Swaps in a minibinder designed against FliW

The target was the flagellar assembly protein FliW from Deefgea.

Target sequence: MQVYPSRFGQIEVDPETIIQFPLGIPGFEDCKNYKLLHEEKPNPKVLWLQSLDDAAVLFTLVETERLGLNYALTLSDAECQTIELTAPSDAKLFLILSRPEGGAISVNTNAPLVINLNTRKGLQKIDVKADIVFRNA

Starting binder sequence: MRLIFEFTDEDGDEETVIFELNPISGLPEFAKHVAKFFYELFTGEDSEDLELEVDFPDNGIVEIDGGKVRIYVEYDQ

Folding the sequences together gives this model.
Amino acid sequence: MQVYPSRFGQIEVDPETIIQFPLGIPGFEDCKNYKLLHEEKPNPKVLWLQSLDDAAVLFTLVETERLGLNYALTLSDAECQTIELTAPSDAKLFLILSRPEGGAISVNTNAPLVINLNTRKGLQKIDVKADIVFRNA
Amino acid sequence: MRLIFEFTDEDGDEETVIFELNPISGLPEFAKHVAKFFYELFTGEDSEDLELEVDFPDNGIVEIDGGKVRIYVEYDQ
Repeated sequence: MQVYPSRFGQIEVDPETIIQFPLGIPGFEDCKNYKLLHEEKPNPKVLWLQSLDDAAVLFTLVETERLGLNYALTLSDAECQTIELTAPSDAKLFLILSRPEGGAISVNTNAPLVINLNTRKGLQKIDVKADIVFRNA
Repeated sequence: MRLIFEFTDEDGDEETVIFELNPISGLPEFAKHVAKFFYELFTGEDSEDLELEVDFPDNGIVEIDGGKVRIYVEYDQ
């Protein structure tokens, strides 16, 4: 267990749970190591992606599935290599909930985070042009 | 296009959520689902008994527990 500063104070992090973004997230390329946090409740609605490289950097996430959004998404060979993705079922998609200028919550459905659950590596795919459909779960 | 949710509580406090998305089939059902999701997120209250009716193009306005949500679409033009 290692201790890191965060937006929530000091947090203890098991190194085996760290999620890596090898290329960073666009606009935050120097932040490559993250911890995924949630409230200790059943079925939390949002998650927080806390940078371990810069305590001020925190993203609020929602799983696309929680919004009923399904993506017909194809990653390039380079993208698959970046997150070591070998099976589509290993990838989970998230959207960032952001407040540009501190105002309205903005959600860009065309810029999901793609996280490989087995390797704990992720990337942000921007300008997604694949079909996105709503399915009531 | 943009799908906009404007929540107003009893005290007149406002929250706005803006989705940037391509047009999808089932937009009224999606908007209803998202409105319930954010209602629960903002209030901590269960939305199971919340009755919403969303009808486009006549932007939906729904009263929720002493407040309201206005839901509308802006197209890129």

Every structure and outcome here was predicted by computer, and none was measured in the laboratory.

The first candidate made the swaps F19V, E20D and F42E in the starting binder, and came out far behind in the prediction. Binder Phe19, on the second strand, had reached target Leu67, Val107 and Thr109, whereas valine reached only Val107. On the binder's helix, Glu42 traded a nonpolar contact with target Ile105 for a salt bridge to Arg99. Asp20 kept the backbone hydrogen bonds, so the loss of the aromatic rings was the likelier cause.

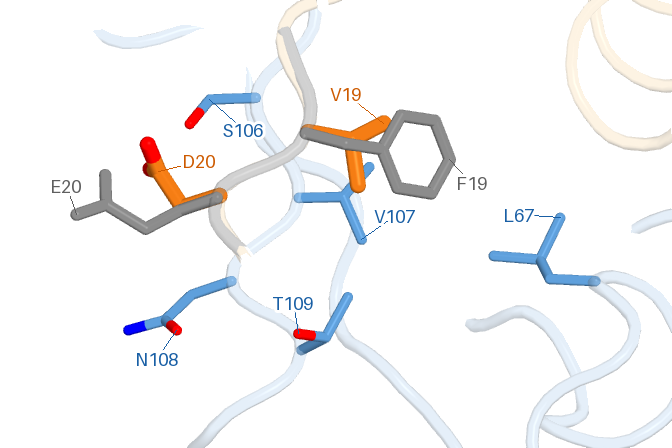
E20D and F19V near target Leu67, Val107 and Thr109, with old side chains in gray, new ones in orange and target residues in blue. The close-ups each come from a single predicted structure, whose polar contacts are dashed; only those that persist from model to model count as bonds in the text.

The combination G26N, D55P and Y72R was predicted to be neutral, leaving the starting binder as the parent sequence. Binder position 26, in a loop, only grazed target Phe134 with either residue, and positions 55 and 72 stayed clear of the target.

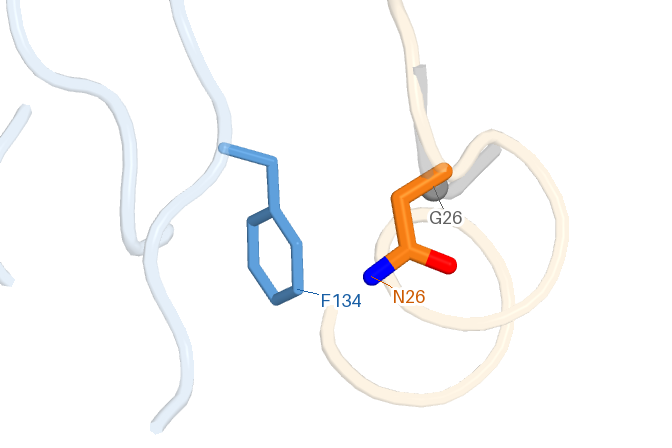
G26N beside target Phe134.

With E15D, I18T and F38Y, the candidate ranked far worse. Binder Asp15 preserved the salt bridge to target Arg99, and Thr18 still paired with the target's strand but lost isoleucine's contact with Ala104. In the binder's helix, Tyr38 lost the contact with target Leu97, and Phe42 came away from Ile105. The added hydroxyl may have been hard to fit into this nonpolar patch.

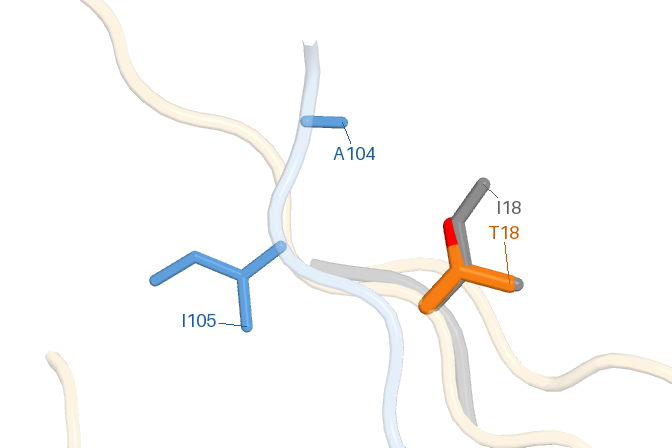
I18T with target Ala104 and Ile105.

T16L, F37A and F42G together scored far below the parent sequence. Binder Leu16 made the same strand contacts as threonine. Phe37, however, had lain against target Lys45, Val62 and Leu67, and Phe42 against Ile105, and their small replacements reached none of these. The helix probably lost much of its hydrophobic footing, and glycine also tends to destabilize helices.

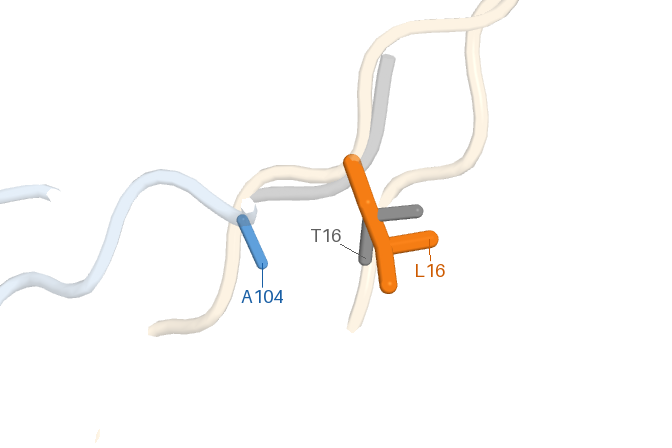
T16L next to target Ala104.

A candidate carrying L21H, N22Y and F30L ranked worse. Binder His21 exchanged leucine's side-chain contact with target Thr109 for one with Asn110 and a backbone hydrogen bond to Thr109, while Tyr22 remained peripheral. In the helix, Leu30 still met target Leu69 and Phe134. A smaller side chain may have filled that space less well, but the contacts gave no clear explanation.

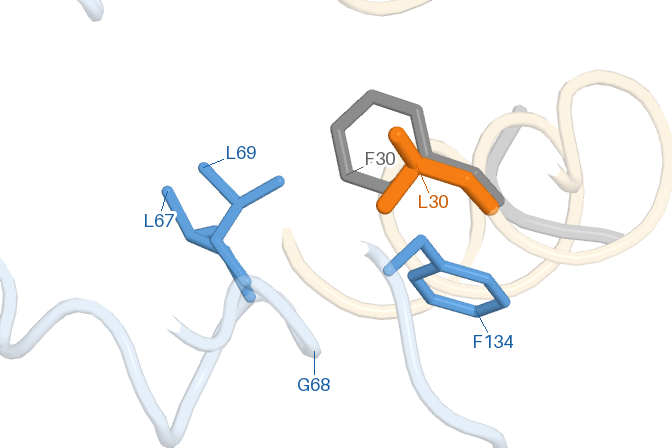
F30L among target Leu67, Gly68, Leu69 and Phe134.

The swaps F19H, E20D and F37Y were predicted to be strongly deleterious. Binder His19, more polar than phenylalanine, held on to target Val107 alone, and Asp20 lost the backbone hydrogen bonds to Val107 and Thr109. Tyr37 kept its ring contacts and added a hydrogen bond to the backbone of target Lys45. Since Asp20 had paired normally in the first candidate, histidine may have unsettled this end of the strand.

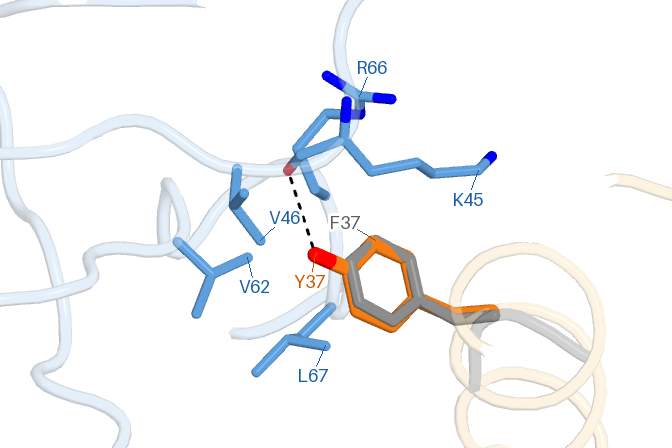
F37Y with target Lys45, Val46, Val62, Arg66 and Leu67.

T16V, L21V and F30I came out behind the parent sequence. All three retained their target partners, and binder Asn22 gained a hydrogen bond to target Asn110, but binder His33 lost its bond to the backbone of Arg66. Replacing Phe30 with an aliphatic residue had again coincided with a drop, though position 21 had changed both times too.

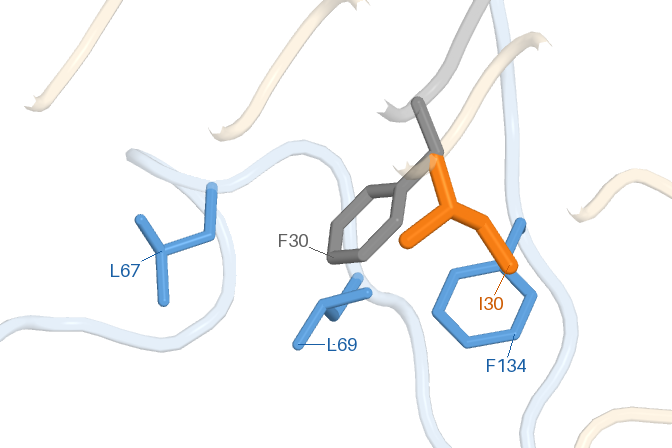
F30I near target Leu67, Leu69 and Phe134.

G26E, H33R and E40Y ranked about level with the parent sequence and were not kept. On the binder's helix, Arg33 preserved histidine's contacts with target Arg66, Leu67 and Phe134, and its longer reach added hydrogen bonds to Asn136 and the backbone of Glu65. Tyr40 still touched target Lys45 but could not form the salt bridge, and Glu26 stayed marginal. Either gains and losses cancelled or neither mattered much.

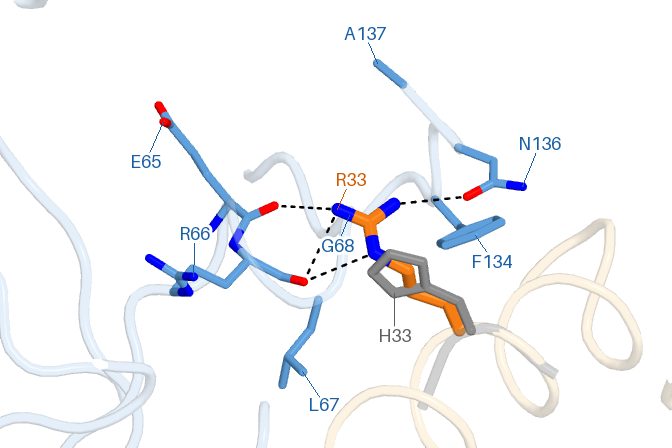
H33R with target Glu65, Arg66, Leu67, Phe134 and Asn136.

The candidate with F19A, L21Y and F38R ranked far worse. No reliable placement on the target emerged, so new contacts could not be read. Removing the ring that had met target Leu67 and Val107, while putting a charge where the binder had met Leu97, plausibly disrupted the hydrophobic center of the interface.

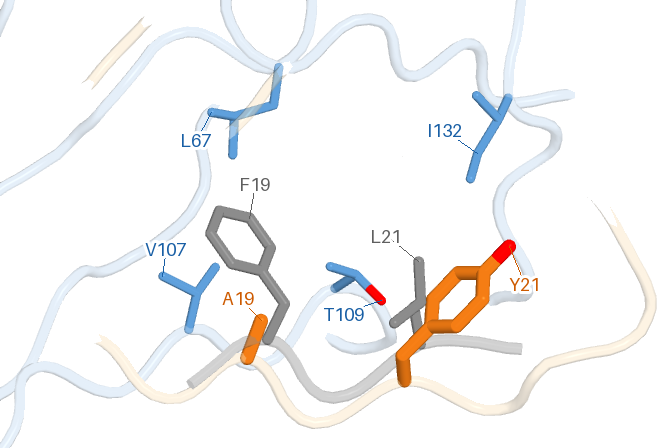
L21Y and F19A with target Leu67, Val107, Thr109 and Ile132.

E20R, I24V and F37Y were neutral in the prediction, and the parent sequence stood. Binder Arg20 kept the strand pairing despite the reversed charge and touched target Asn108, while Val24 settled against Ile132. Tyr37 again bonded to the backbone of target Lys45. Its tolerance here suggested that the earlier failure alongside F19H and E20D came from the strand.

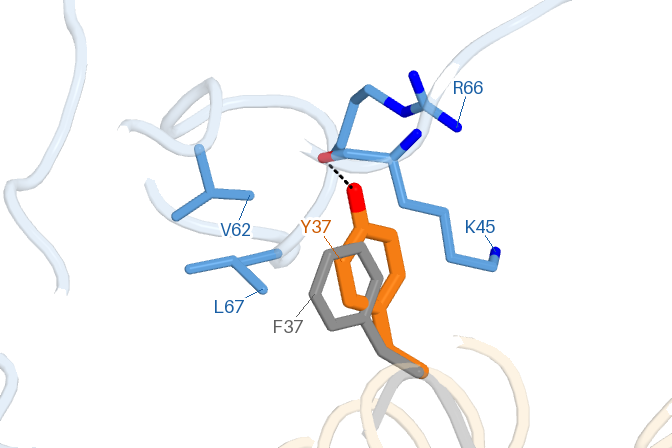
F37Y beside target Lys45, Val62, Arg66 and Leu67.

Combining E29I, H33Y and F38V, all in the helix, put the candidate far behind. Binder Ile29 and Tyr33 both lost contact with target Phe134, and Tyr33 also gave up the hydrogen bond to Arg66. Val38 fell short of target Leu97, which binder Phe37 now touched, and binder Leu41 left Lys45 and Val46. Such widespread changes suggested that the helix had shifted.

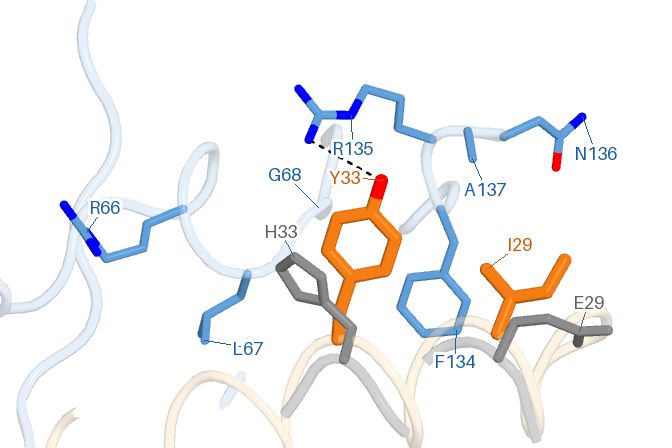
H33Y and E29I near target Arg66, Leu67, Gly68 and Phe134.

T16W, F19M and L21Y scored below the parent sequence. Binder Trp16 added nothing to threonine's contacts, and Tyr21 only brushed target Thr109 and Asn110. Met19 reached target Val107 and Thr109 but missed Leu67. The drop was milder than in the other candidates that replaced Phe19, perhaps because a long nonpolar chain partly stands in for the ring.

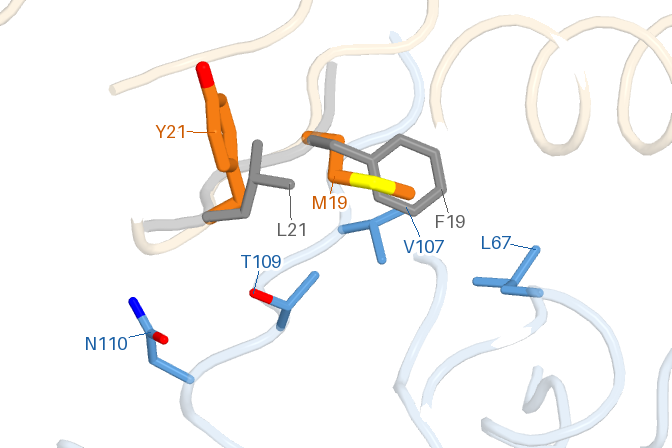
F19M and L21Y with target Leu67, Val107, Thr109 and Asn110.

L21I, P23K and S25R came out ahead in the prediction, and this candidate became the parent sequence. On the binder's third strand, Pro23 had made no lasting contact and Ser25 had only skimmed target Phe134. Now Lys23 formed a salt bridge with target Asp131, while Arg25 touched Val133 and paired its backbone with Ile132 and Phe134. Proline lacks an amide hydrogen and fits strands poorly, so its removal may have allowed this pairing. Ile21 made less contact than leucine had, making the other swaps the likelier source of the gain.

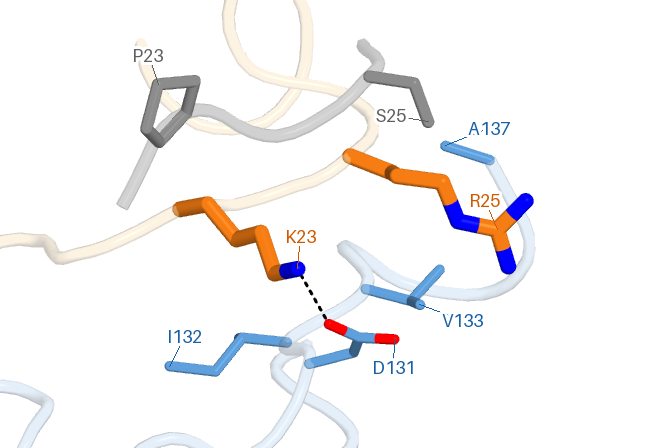
S25R and P23K with target Asp131, Ile132, Val133 and Ala137.

Adding N22Y, D65P and E74V was predicted to be beneficial, and all three were carried into a new parent sequence. In the binder's loop, Tyr22 lay against target Lys129, which asparagine had only grazed; an aromatic face suits lysine's long aliphatic stem. Binder Lys23 also gained backbone pairing with target Ile132. N22Y had appeared earlier in a losing candidate, so any benefit may have depended on the remodelled strand. Pro65 and Val74 were away from the target but could have helped through the fold.

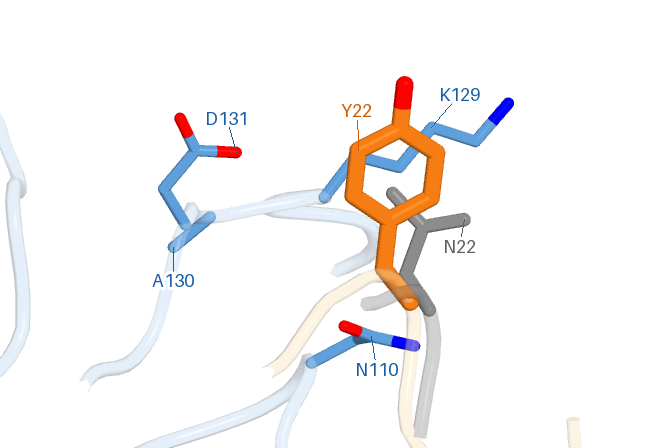
N22Y among target Asn110, Lys129, Ala130 and Asp131.

A31Q, V34I and S47A ranked worse than this parent sequence. None of the three original residues had made a lasting target contact. Binder Ile34, in the helix, now reached target Leu67, but binder Lys23 lost its salt bridge to Asp131. The contacts did not show how these swaps caused that loss.

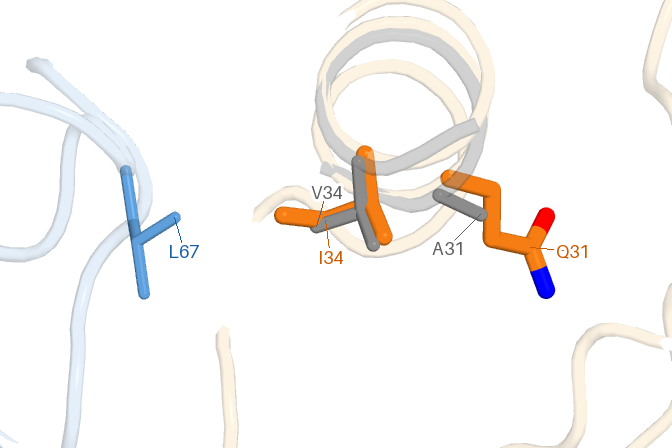
V34I and A31Q with target Leu67.

D11E, I24L and V34I made no clear difference to the ranking and were dropped. Binder Glu11 stayed off the target, and Leu24 met target Ile132 as isoleucine had. Ile34 again reached target Leu67, but binder Phe19 lost that contact and Lys23 lost its pairing with Ile132. The result hinted that A31Q or S47A, more than V34I, had caused the preceding decline.

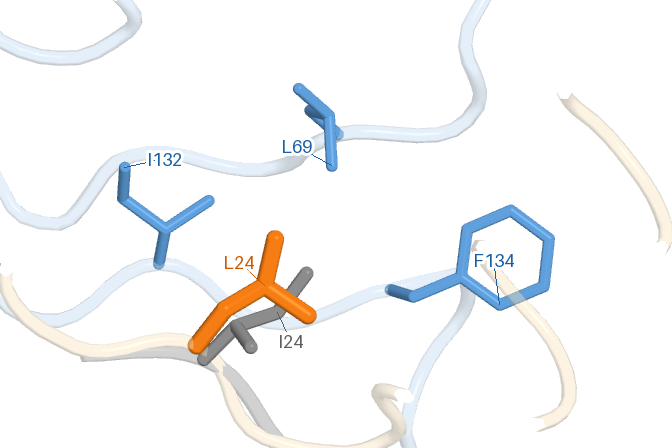
I24L near target Leu69, Ile132 and Phe134.

The candidate bearing K23I, E40L and L41E came out behind. Binder Ile23 lost both the salt bridge to target Asp131 and the pairing with Ile132. On the helix, Leu40 no longer engaged target Lys45, and Glu41 was largely out of reach of Lys45 and Val46, where leucine had rested. Because a candidate with Tyr40 had shed that position's salt bridge without penalty, positions 23 and 41 were the stronger suspects.

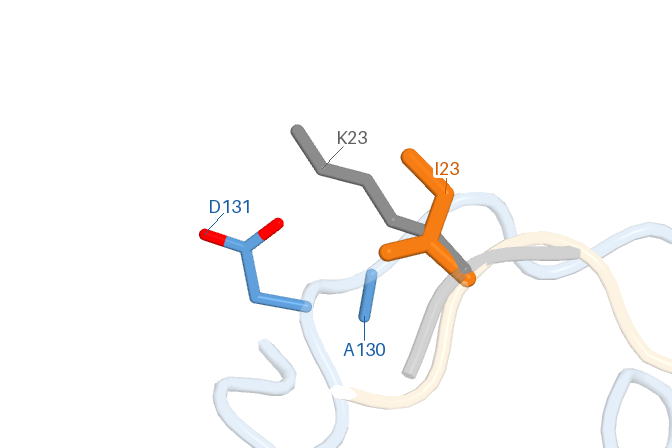
K23I beside target Ala130 and Asp131.

R25L, E29D and F38Y scored far below the parent sequence. Binder Leu25 maintained the backbone pairing with target Ile132 and Phe134, and Asp29 still touched Phe134. Tyr38 made only a glancing contact with target Leu97, and binder Phe42 again left Ile105. This repeat of the earlier F38Y pattern, with different accompanying swaps, pointed to the hydroxyl.

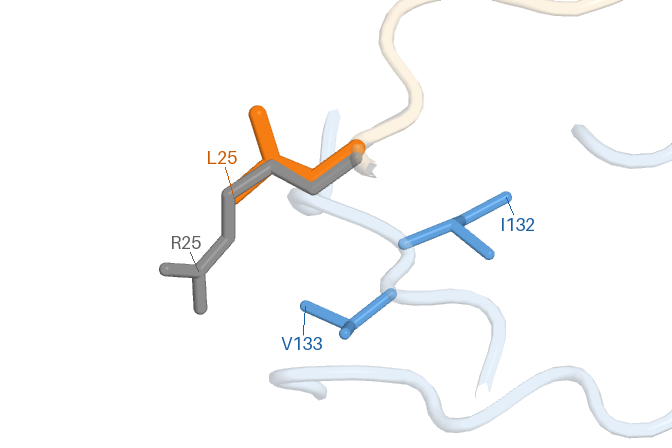
R25L with target Ile132 and Val133.

E20Q, F38G and E40D were predicted to be strongly deleterious. Binder Gln20 and Asp40 reproduced the contacts of the glutamates they replaced. Gly38 lost target Leu97, and binder Phe19, Leu41 and Phe42 parted from target Leu67, Lys45 and Ile105, respectively. The ring at position 38 therefore seemed to support the hydrophobic residues around it as well as making its own contact.

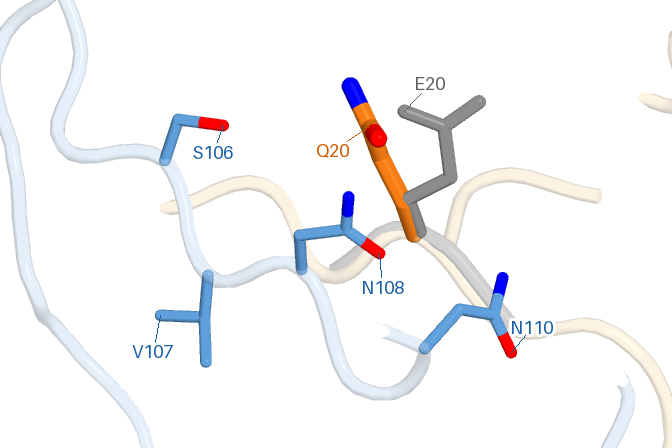
E20Q with target Ser106, Val107, Asn108 and Asn110.

The best design overall carried L21I, N22Y, P23K, S25R, D65P and E74V. It ranked far better than the starting binder, and its interface was predicted with confidence.

Final binder sequence: MRLIFEFTDEDGDEETVIFEIYKIRGLPEFAKHVAKFFYELFTGEDSEDLELEVDFPDNGIVEIPGGKVRIYVVYDQ

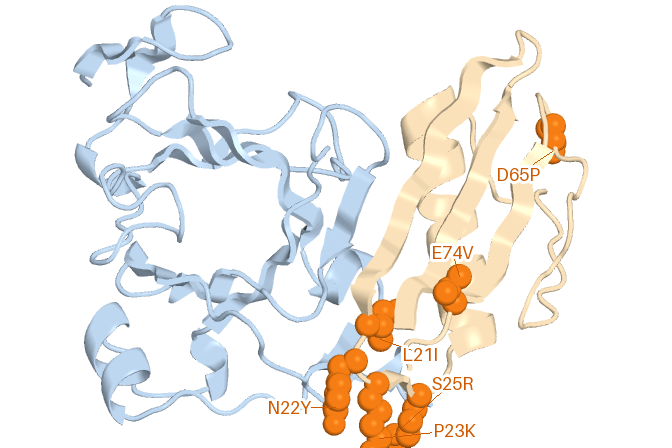
The final complex, with the target in pale blue, the binder in pale orange and side chains that differ from the start as orange spheres.

The predictions favor a binder that pairs with two target strands and fills the neighboring nonpolar surface with aromatic side chains. Binder residues 16, 18 and 20 pair with the target from Ile105 to Thr109, and residues 23 and 25 with Ile132 and Phe134. These bonds use the backbone and survived several side-chain changes. Along that second stretch, the favored arrangement has lysine instead of proline at 23 facing target Asp131, an aliphatic residue at 24 against Ile132, and arginine at 25, with tyrosine at 22 beside Lys129.

The predictions also favor phenylalanine at binder position 19 against target Leu67 and Val107, at 38 against Leu97, at 42 against Ile105 and, less firmly, at 30 against Leu69 and Phe134. Position 37 appears to need a ring, either phenylalanine or tyrosine, and position 41 a nonpolar residue for target Lys45 and Val46. Histidine or arginine at 33 can bond to the backbone of target Arg66. The main things to avoid are smaller, polar or charged replacements in the phenylalanine cluster, including even tyrosine at 38, since added contacts at the rim never made up for them. All swaps were tested in groups, so each preference remains an inference from the predictions.